The site on this target, a putative restriction endonuclease domain-containing protein from Myxococcota, posed a mixed chemical problem. Small and nonpolar side chains lay among arginines, lysines and exposed backbone groups, spread over helices, strands and loops. A partner had to cover the nonpolar surface while compensating the polar groups for any water it displaced.

Target sequence: MVAKGSTNARAATRLVATLGGPFALGTSGLSGWVILVQPQLRFGTNLLTPDLAAWRRERLPKVPDVGVIRVAPDWTCDVLSNTTRALDHERKVPVYAREGVRHVWLIDYGARRLEGLRLHGARYVSAGAWENDAIVKAEPFDETEIDLSVLWAR

Starting minibinder, 66 residues: DEERKEEIKEIALIALNELLARSNGKKITKKQIKAIIEKFKDIYDLDDKETKLMEKLVLELYKKVQ

Structure prediction before any mutation:
């Protein structure tokens, strides 16, 4: 974690707030999902910490109190704010693909861009990209509109 | 700062969501609360005043969902 309390954390927070209301109350369009902030994921010898990760609830019925999660997420999101974070993400991608993470979002804060990737076979293909103040419906959360301008707010 | 207070409310809600997910339907323990407060203090670089506000809001929201 190079820049705590940074642009990455703020954008990730705004994204979670936009994707749904209180997940504990189950009142949003994200019903049936568990979303965690910076969960530690362990896959063999790989330890990964995406900015956000989500699971369909039936795939993660119990979240460990402490320690790592060994169940591959259905979705991850990383905020790429500099070259170091971009390189870290490139290292994660092969692991995500091998573990079957179906959906990966990339947020390029500098470019004000969201890209959604979908796993197809052994590699990711673009499922869409949006910029600036676009209103977005992106899989796997395409039942919910995302106002991208919220992510770039100070 | 009203804008910062709103941000802390959003953080508190996300922290509560994670607490409830980790409780697995059981009563939240003091240990679980402390761990989540420390995690989110670290992630969002909260000072002591902001951390106390976040903790207060988490507890208030928790009472509402019981």
């Amino acid at each position: 974690m190079v820049a705590k309390g940074s642009t990455n954390a703020r954008a990730a927070t705004r994204l979670v707030a936009t994707l749904g209301g209180p997940f504990a109350l189950g009142t949003s369009g994200l019903s049936g999902w568990v979303i965690l902030v910076q969960p530690q994921l362990r896959f063999g010898t790989n330890l990964l910490t995406p900015d956000l990760a989500a699971w369909r609830r039936e795939r993660l019925p119990k979240v460990p109190d402490v320690g790592v999660i060994r169940v591959a997420p259905d979705w991850t999101c990383d905020v790429l704010s500099n070259t170091t974070r971009a390189l870290d993400h490139e290292r994660k991608v092969p692991v995500y693909a091998r573990e079957g993470v179906r959906h990966v979002w990339l947020i390029d804060y500098g470019a004000r861009r969201l890209e959604g990737l979908r796993l197809h076979g052994a590699r990711y293909v673009s499922a869409g990209a949006w910029e600036n103040d676009a209103i977005v419906k992106a899989e796997p959360f395409d039942e919910t509109e995302i106002d991208l301008s919220v992510l770039w707010a100070r | 700062d009203e804008e910062r207070k709103e941000e802390i409310k959003e953080i508190a809600l996300i922290a509560l969501n994670e607490l409830l997910a980790r409780s697995n339907g059981k009563k939240i323990t003091k240990k679980q609360i402390k761990a989540i407060i420390e995690k989110f203090k670290d992630i969002y670089d909260l000072d002591d005043k902001e951390t106390k506000l976040m903790e207060k809001l988490v507890l208030e929201l928790y009472k509402k969902v019981q």

All structures and binding changes described here were computed, and none was measured in the lab.

## Trial 1: position 22

Binder arginine 22, in the first helix, was changed to alanine. It had packed on target Val63 and hydrogen-bonded to the backbone of Pro64. Predicted binding was preserved. Alanine only grazed target Val63 and Asp65, suggesting that the arginine had added little net benefit. The starting design was retained.

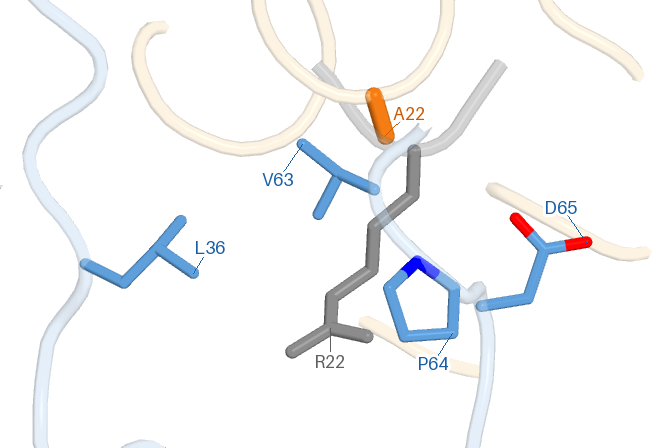
Arginine 22 to alanine near target Val63, Pro64 and Asp65, with the old side chain gray, the new one orange and target residues blue. Here and below, any dashes link polar atoms that lie close in one sampled model; a bond that most other predictions lack is treated as absent in the text.

## Trial 2: position 20

Binder leucine 20, a first-helix residue with no steady target contact, became glutamate. This variant was predicted to bind much like the best design so far and was not kept. Glutamate brushed target Leu25, while binder Tyr44 lost its packing on target Thr13. Position 20 seemed peripheral enough to tolerate a charge.

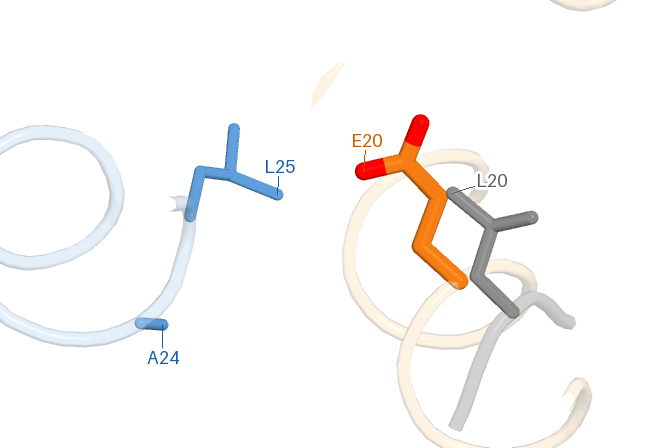
Leucine 20 to glutamate, with target Ala24 and Leu25.

## Trial 3: position 18

Binder glutamate 18, in the first helix, packed on target Leu36 and hydrogen-bonded to the backbone of Val37. After its substitution to serine, predicted affinity was far lower. The variant had no reliable modelled pose and was dropped. Serine was probably too short to reach the target strand.

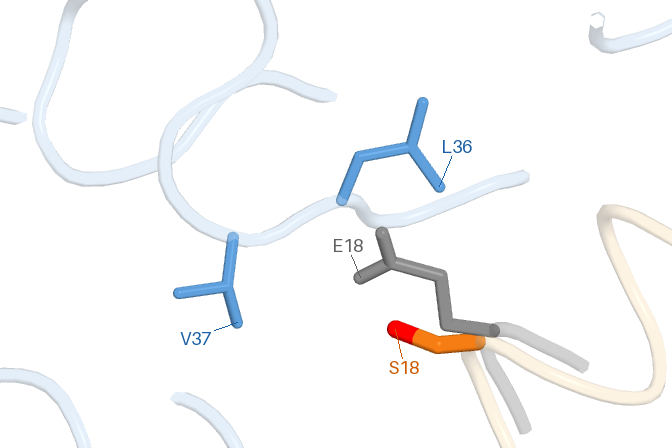
Glutamate 18 to serine, with target Leu36 and Val37.

## Trial 4: position 42

Binder aspartate 42, in the second helix, was changed to glutamine. It had packed against target Lys4 and formed a salt bridge with it. The prediction showed essentially no change in affinity, so the substitution was not adopted. Glutamine made no lasting contact, although binder Asn24 gained a hydrogen bond to the backbone of target Pro61. The salt bridge may have been worth little, as is common where water competes for both charges.

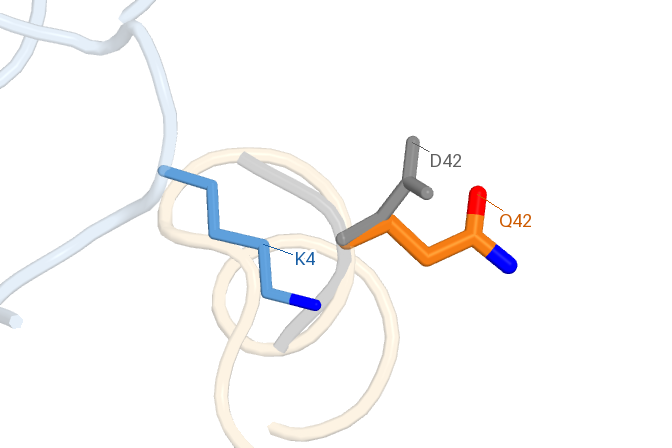
Aspartate 42 to glutamine, with target Lys4.

## Trial 5: position 18

Binder glutamate 18, which touched target Leu36 and the Val37 backbone, became glycine. Predicted binding was greatly diminished, and the variant was dropped. It could not be placed on the target with confidence. Glycine offered no side chain for either contact and might also have loosened the helix.

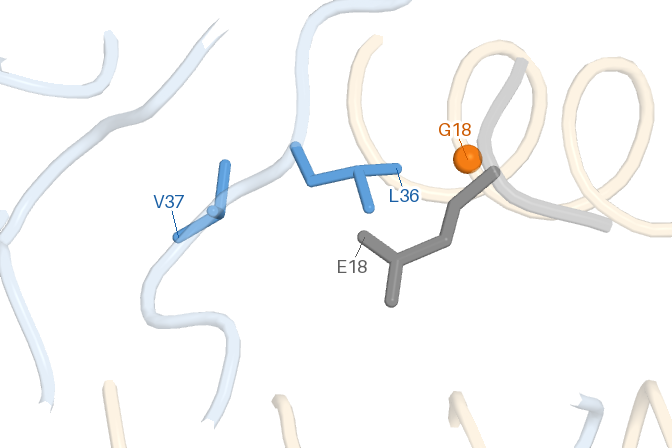
Glutamate 18 to glycine, with target Leu36 and Val37.

## Trial 6: position 43

Binder isoleucine 43, packed from the second helix against target Val37 and Gln38, became methionine. This variant was a weaker predicted binder than the best design so far and was set aside. Methionine touched the same residues, so the contacts did not explain the loss. A compact, branched side chain may have fitted better than a long, flexible one.

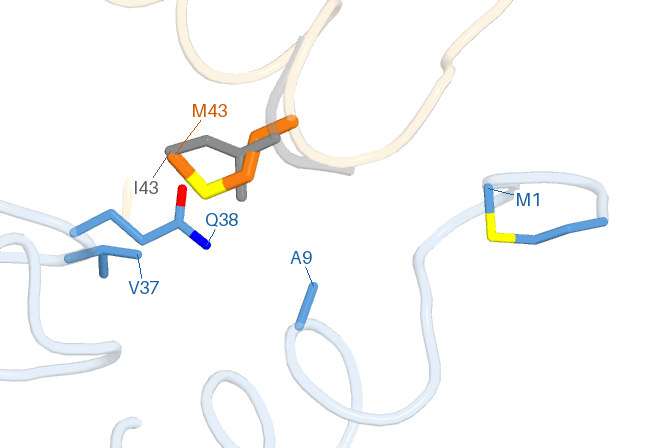
Isoleucine 43 to methionine, with target Val37 and Gln38.

## Trial 7: position 22

Binder arginine 22 rested on target Val63 and bonded to the Pro64 backbone. After its substitution to lysine, predicted affinity was higher, and this became the best design so far. Lysine packed on target Val63 and Asp65 and hydrogen-bonded to the Asp65 backbone. Since alanine had matched arginine, the gain probably reflected how the slimmer lysine fitted this loop, beyond simply supplying length or charge.

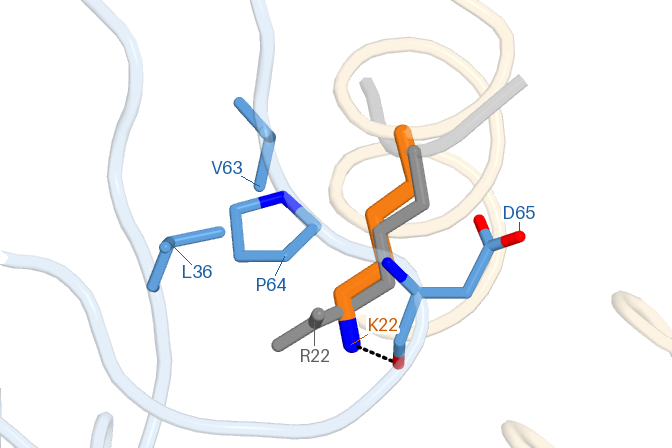
Arginine 22 to lysine, with target Val63, Pro64 and Asp65.

## Trial 8: position 7

Binder glutamate 7, which formed a salt bridge from the first helix to target Arg10, was changed to glycine. The result was a loss in predicted affinity, and glutamate stayed. Glycine made no steady contact, and a new salt bridge between binder Glu50 and target Lys4 did not compensate. The lost charge pair, a less stable helix, or both could have been responsible.

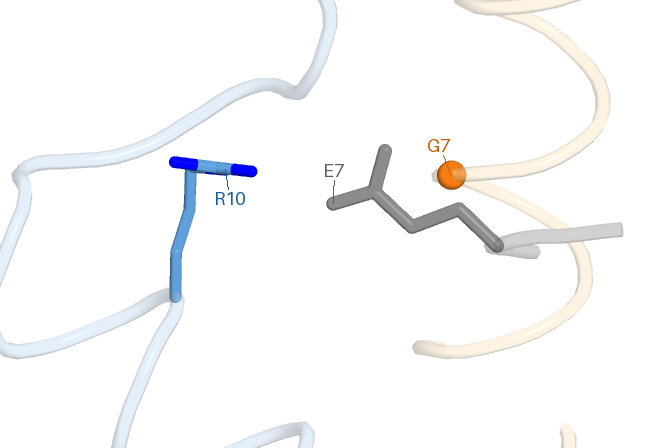
Glutamate 7 to glycine, with target Arg10.

## Trial 9: position 40

Binder phenylalanine 40, in the second helix, packed on target Val37 and was changed to glutamate. Predicted binding fell sharply, and the substitution was discarded. No dependable pose emerged. Replacing an aromatic ring with a carboxylate likely removed nonpolar packing and put a charge where water could not easily reach it.

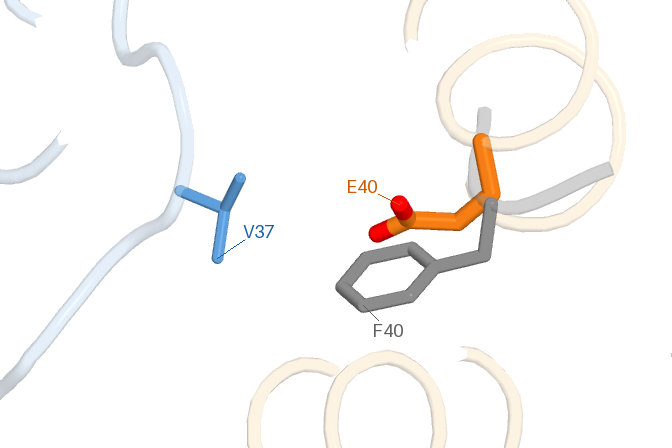
Phenylalanine 40 to glutamate, with target Val37.

## Trial 10: position 14

Binder isoleucine 14, in the first helix, lay against target Thr13 and Val16 and was changed to aspartate. This variant was predicted to bind far more weakly than the best design so far and was dropped. Its placement on the target was uncertain. This largely nonpolar patch of target helix probably could not accommodate a buried charge.

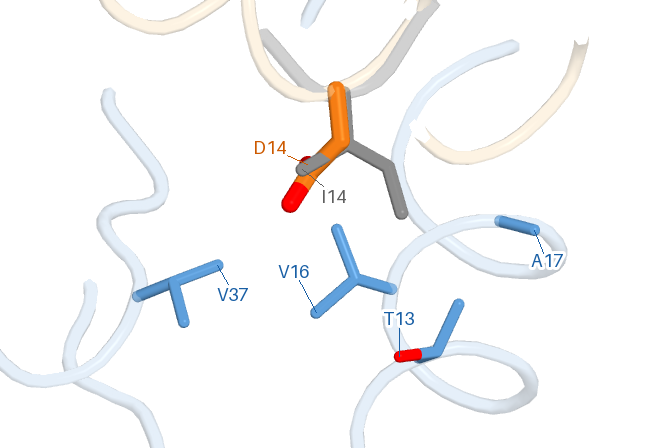
Isoleucine 14 to aspartate, laid onto the earlier design's pose, with target Thr13, Val16 and Ala17.

## Trial 11: position 14

Binder isoleucine 14, on target Thr13 and Val16, was next changed to valine. Predicted affinity was higher, and valine joined Lys22 in the best design so far. It packed on the same two residues, so the contacts alone gave no explanation. Having one carbon fewer may have eased a tight fit while keeping the surface nonpolar.

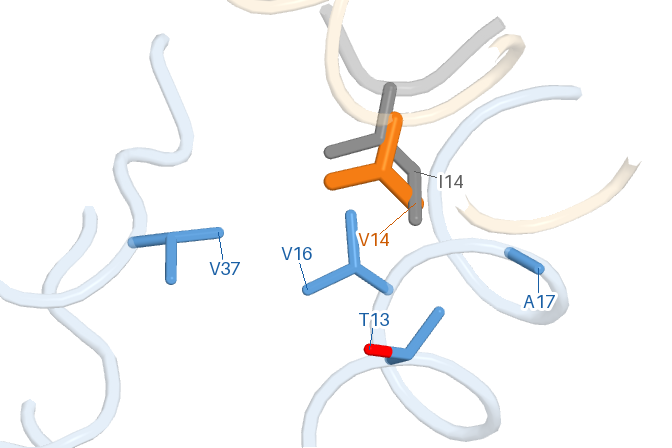
Isoleucine 14 to valine, with target Thr13, Val16 and Ala17.

## Trial 12: position 43

Binder isoleucine 43, now packing on target Gln38 alone, became histidine. The prediction was a loss in affinity, so isoleucine stayed. Histidine touched target Val37 and Gln38 and even hydrogen-bonded to Gln38. Together with the methionine result, this suggested that isoleucine's shape mattered more than added contacts.

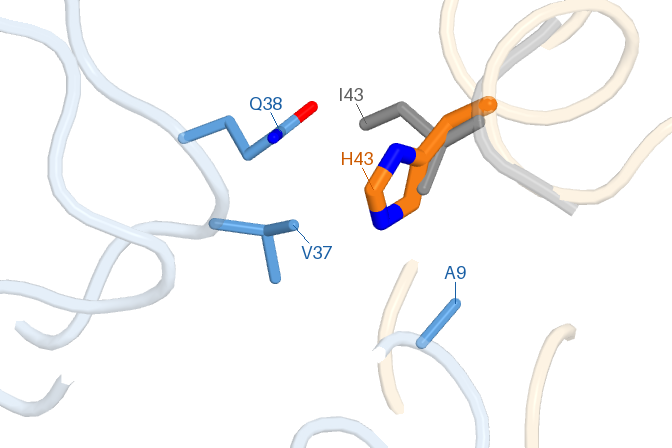
Isoleucine 43 to histidine, with target Val37 and Gln38.

## Trial 13: position 18

Binder glutamate 18, on target Leu36 and the Val37 backbone, was changed to asparagine. Predicted binding was greatly diminished, and the variant was discarded. Asparagine packed on Leu36 and hydrogen-bonded to the backbones of target Ile35 and Val37, but the pose shifted. Binder Lys39 and Val65 gained contacts, while binder Arg4 came close to the like-charged target Arg10. All three replacements at position 18 were shorter and uncharged, so glutamate's reach, its charge, or both appeared to hold the binder in place.

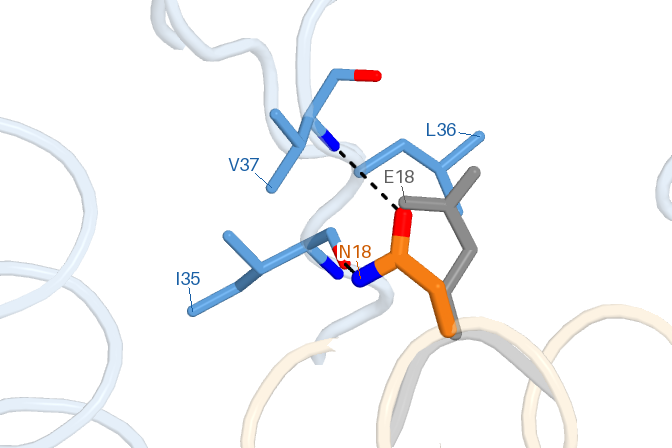
Glutamate 18 to asparagine, with target Ile35, Leu36 and Val37.

## Trial 14: position 14

Binder valine 14, packed on target Thr13 and Val16, became alanine. This variant was about level with the best design so far in predicted binding, and valine was retained. Alanine kept only the Val16 contact, and binder Asn17 now also packed there. Binder Glu3 took over the salt bridge to target Arg10 from Glu7, which packed against Arg10 instead. Position 14 appeared to favor a small nonpolar residue, with neighbors possibly making up for lost contact.

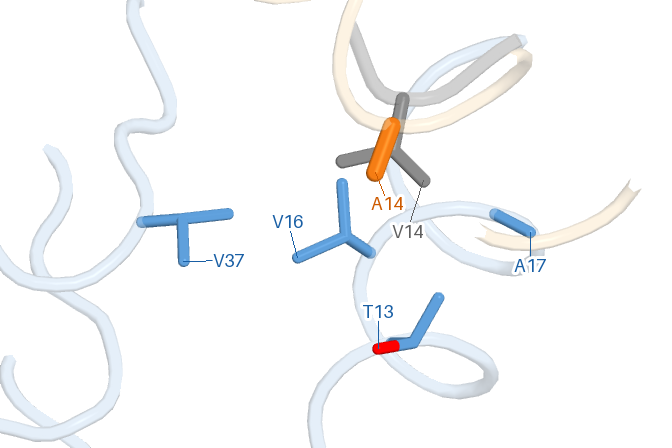
Valine 14 to alanine, with target Thr13, Val16 and Ala17.

## Trial 15: position 17

Binder asparagine 17, in the first helix, hydrogen-bonded to the backbone of target Ile35. After its substitution to isoleucine, predicted affinity was higher, and this variant became the best design so far. Isoleucine packed on target Gly20 and Leu25, while target Arg10 gained packing from binder Glu7 and a salt bridge from binder Glu10. Glycine leaves room on a helix surface, and covering that spot with a nonpolar side chain probably outweighed the lost hydrogen bond.

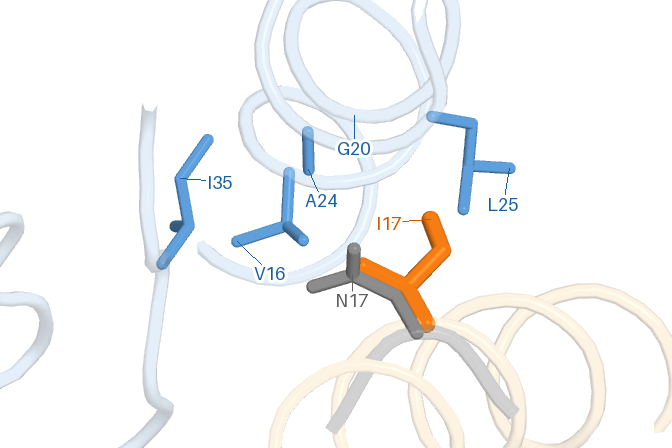
Asparagine 17 to isoleucine, with target Gly20, Leu25 and Ile35.

## Trial 16: position 44

Binder tyrosine 44, in the second helix, was changed to histidine. It had packed on target Ala9 and Thr13 and hydrogen-bonded to Thr13. No appreciable change in affinity was predicted, and tyrosine stayed. Histidine kept the Ala9 packing and the hydrogen bond, which may have been sufficient. Elsewhere, binder Glu10 lost its salt bridge to target Arg10, and binder Asn24 moved from target Pro61 to Lys62 and Val63.

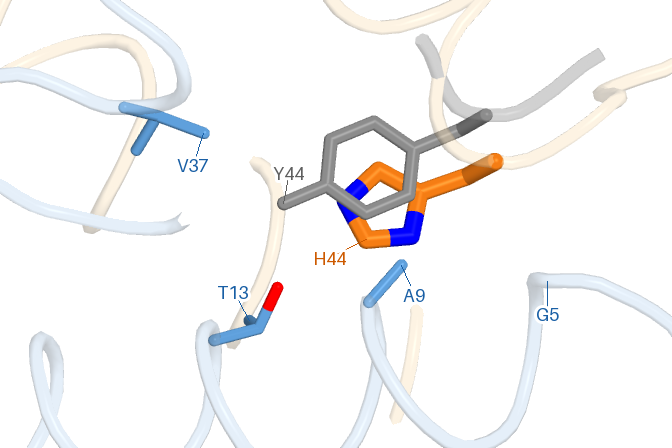
Tyrosine 44 to histidine, with target Ala9 and Thr13.

## Trial 17: position 42

Binder aspartate 42, salt-bridged to target Lys4, became serine. Predicted binding was preserved, and the best design so far was unchanged. Serine had no persistent target contact, again suggesting that this charge pair was dispensable.

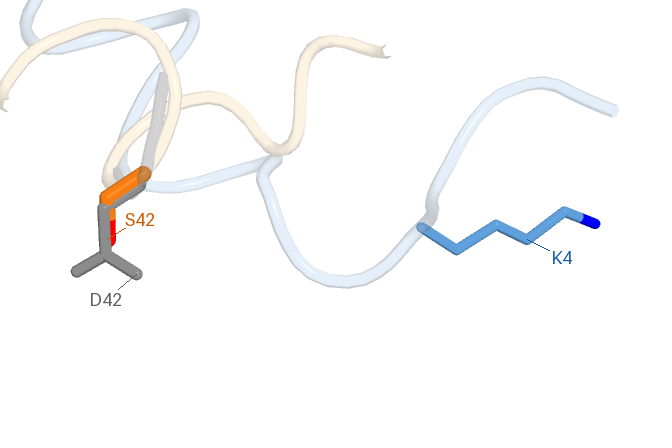
Aspartate 42 to serine, with target Lys4.

## Trial 18: position 42

Binder aspartate 42, still paired with target Lys4, was changed to glutamine, this time alongside Val14, Ile17 and Lys22. The variant was no different in predicted binding from the best design so far and was not kept. Glutamine again formed no stable contact, so the apparent indifference of this position had survived the substitutions elsewhere.

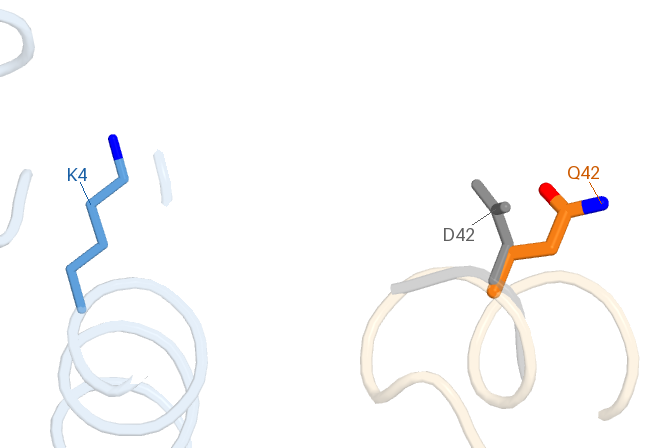
Aspartate 42 to glutamine, with target Lys4.

## What the target favored

The best design overall came from trial 15 and carried three substitutions: isoleucine 14 to valine, asparagine 17 to isoleucine and arginine 22 to lysine. It was predicted to bind far better than the starting design, with a confidently modelled interface.

Final sequence: DEERKEEIKEIALVALIELLAKSNGKKITKKQIKAIIEKFKDIYDLDDKETKLMEKLVLELYKKVQ

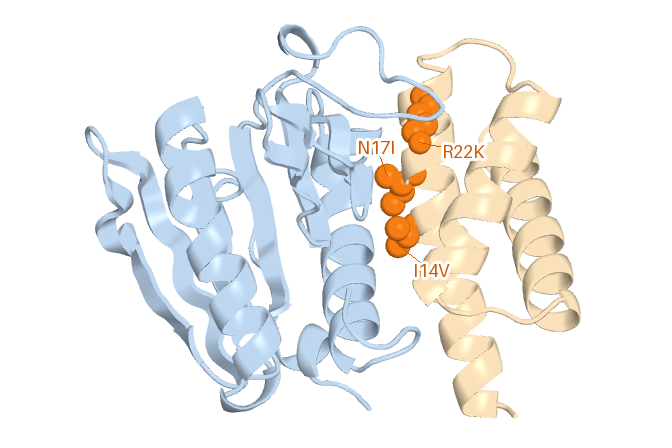
The whole final complex, with the target pale blue, the binder pale orange and the side chains that differ from the start as orange spheres.

The predictions favored a largely nonpolar interface anchored to the target's backbone. Binder Glu18, reaching target Leu36 and the Val37 backbone, and binder Phe40, covering Val37, appeared central. Binder position 14 suited valine or alanine against target Val16, position 17 suited isoleucine over target Gly20 and Leu25, and position 43 preferred isoleucine beside target Gln38. Around this core, the predictions favored binder Lys22 at the loop holding target Val63 and Asp65, and binder Glu7 facing target Arg10.

Binder position 44 accepted either tyrosine or histidine, each hydrogen-bonding to target Thr13, while positions 20 and 42 tolerated the polar replacements tried. The predictions argued against acidic residues at binder positions 14 and 40, shorter uncharged residues at 18, glycine at 7, and methionine or histidine at 43, even where the replacement made more contacts.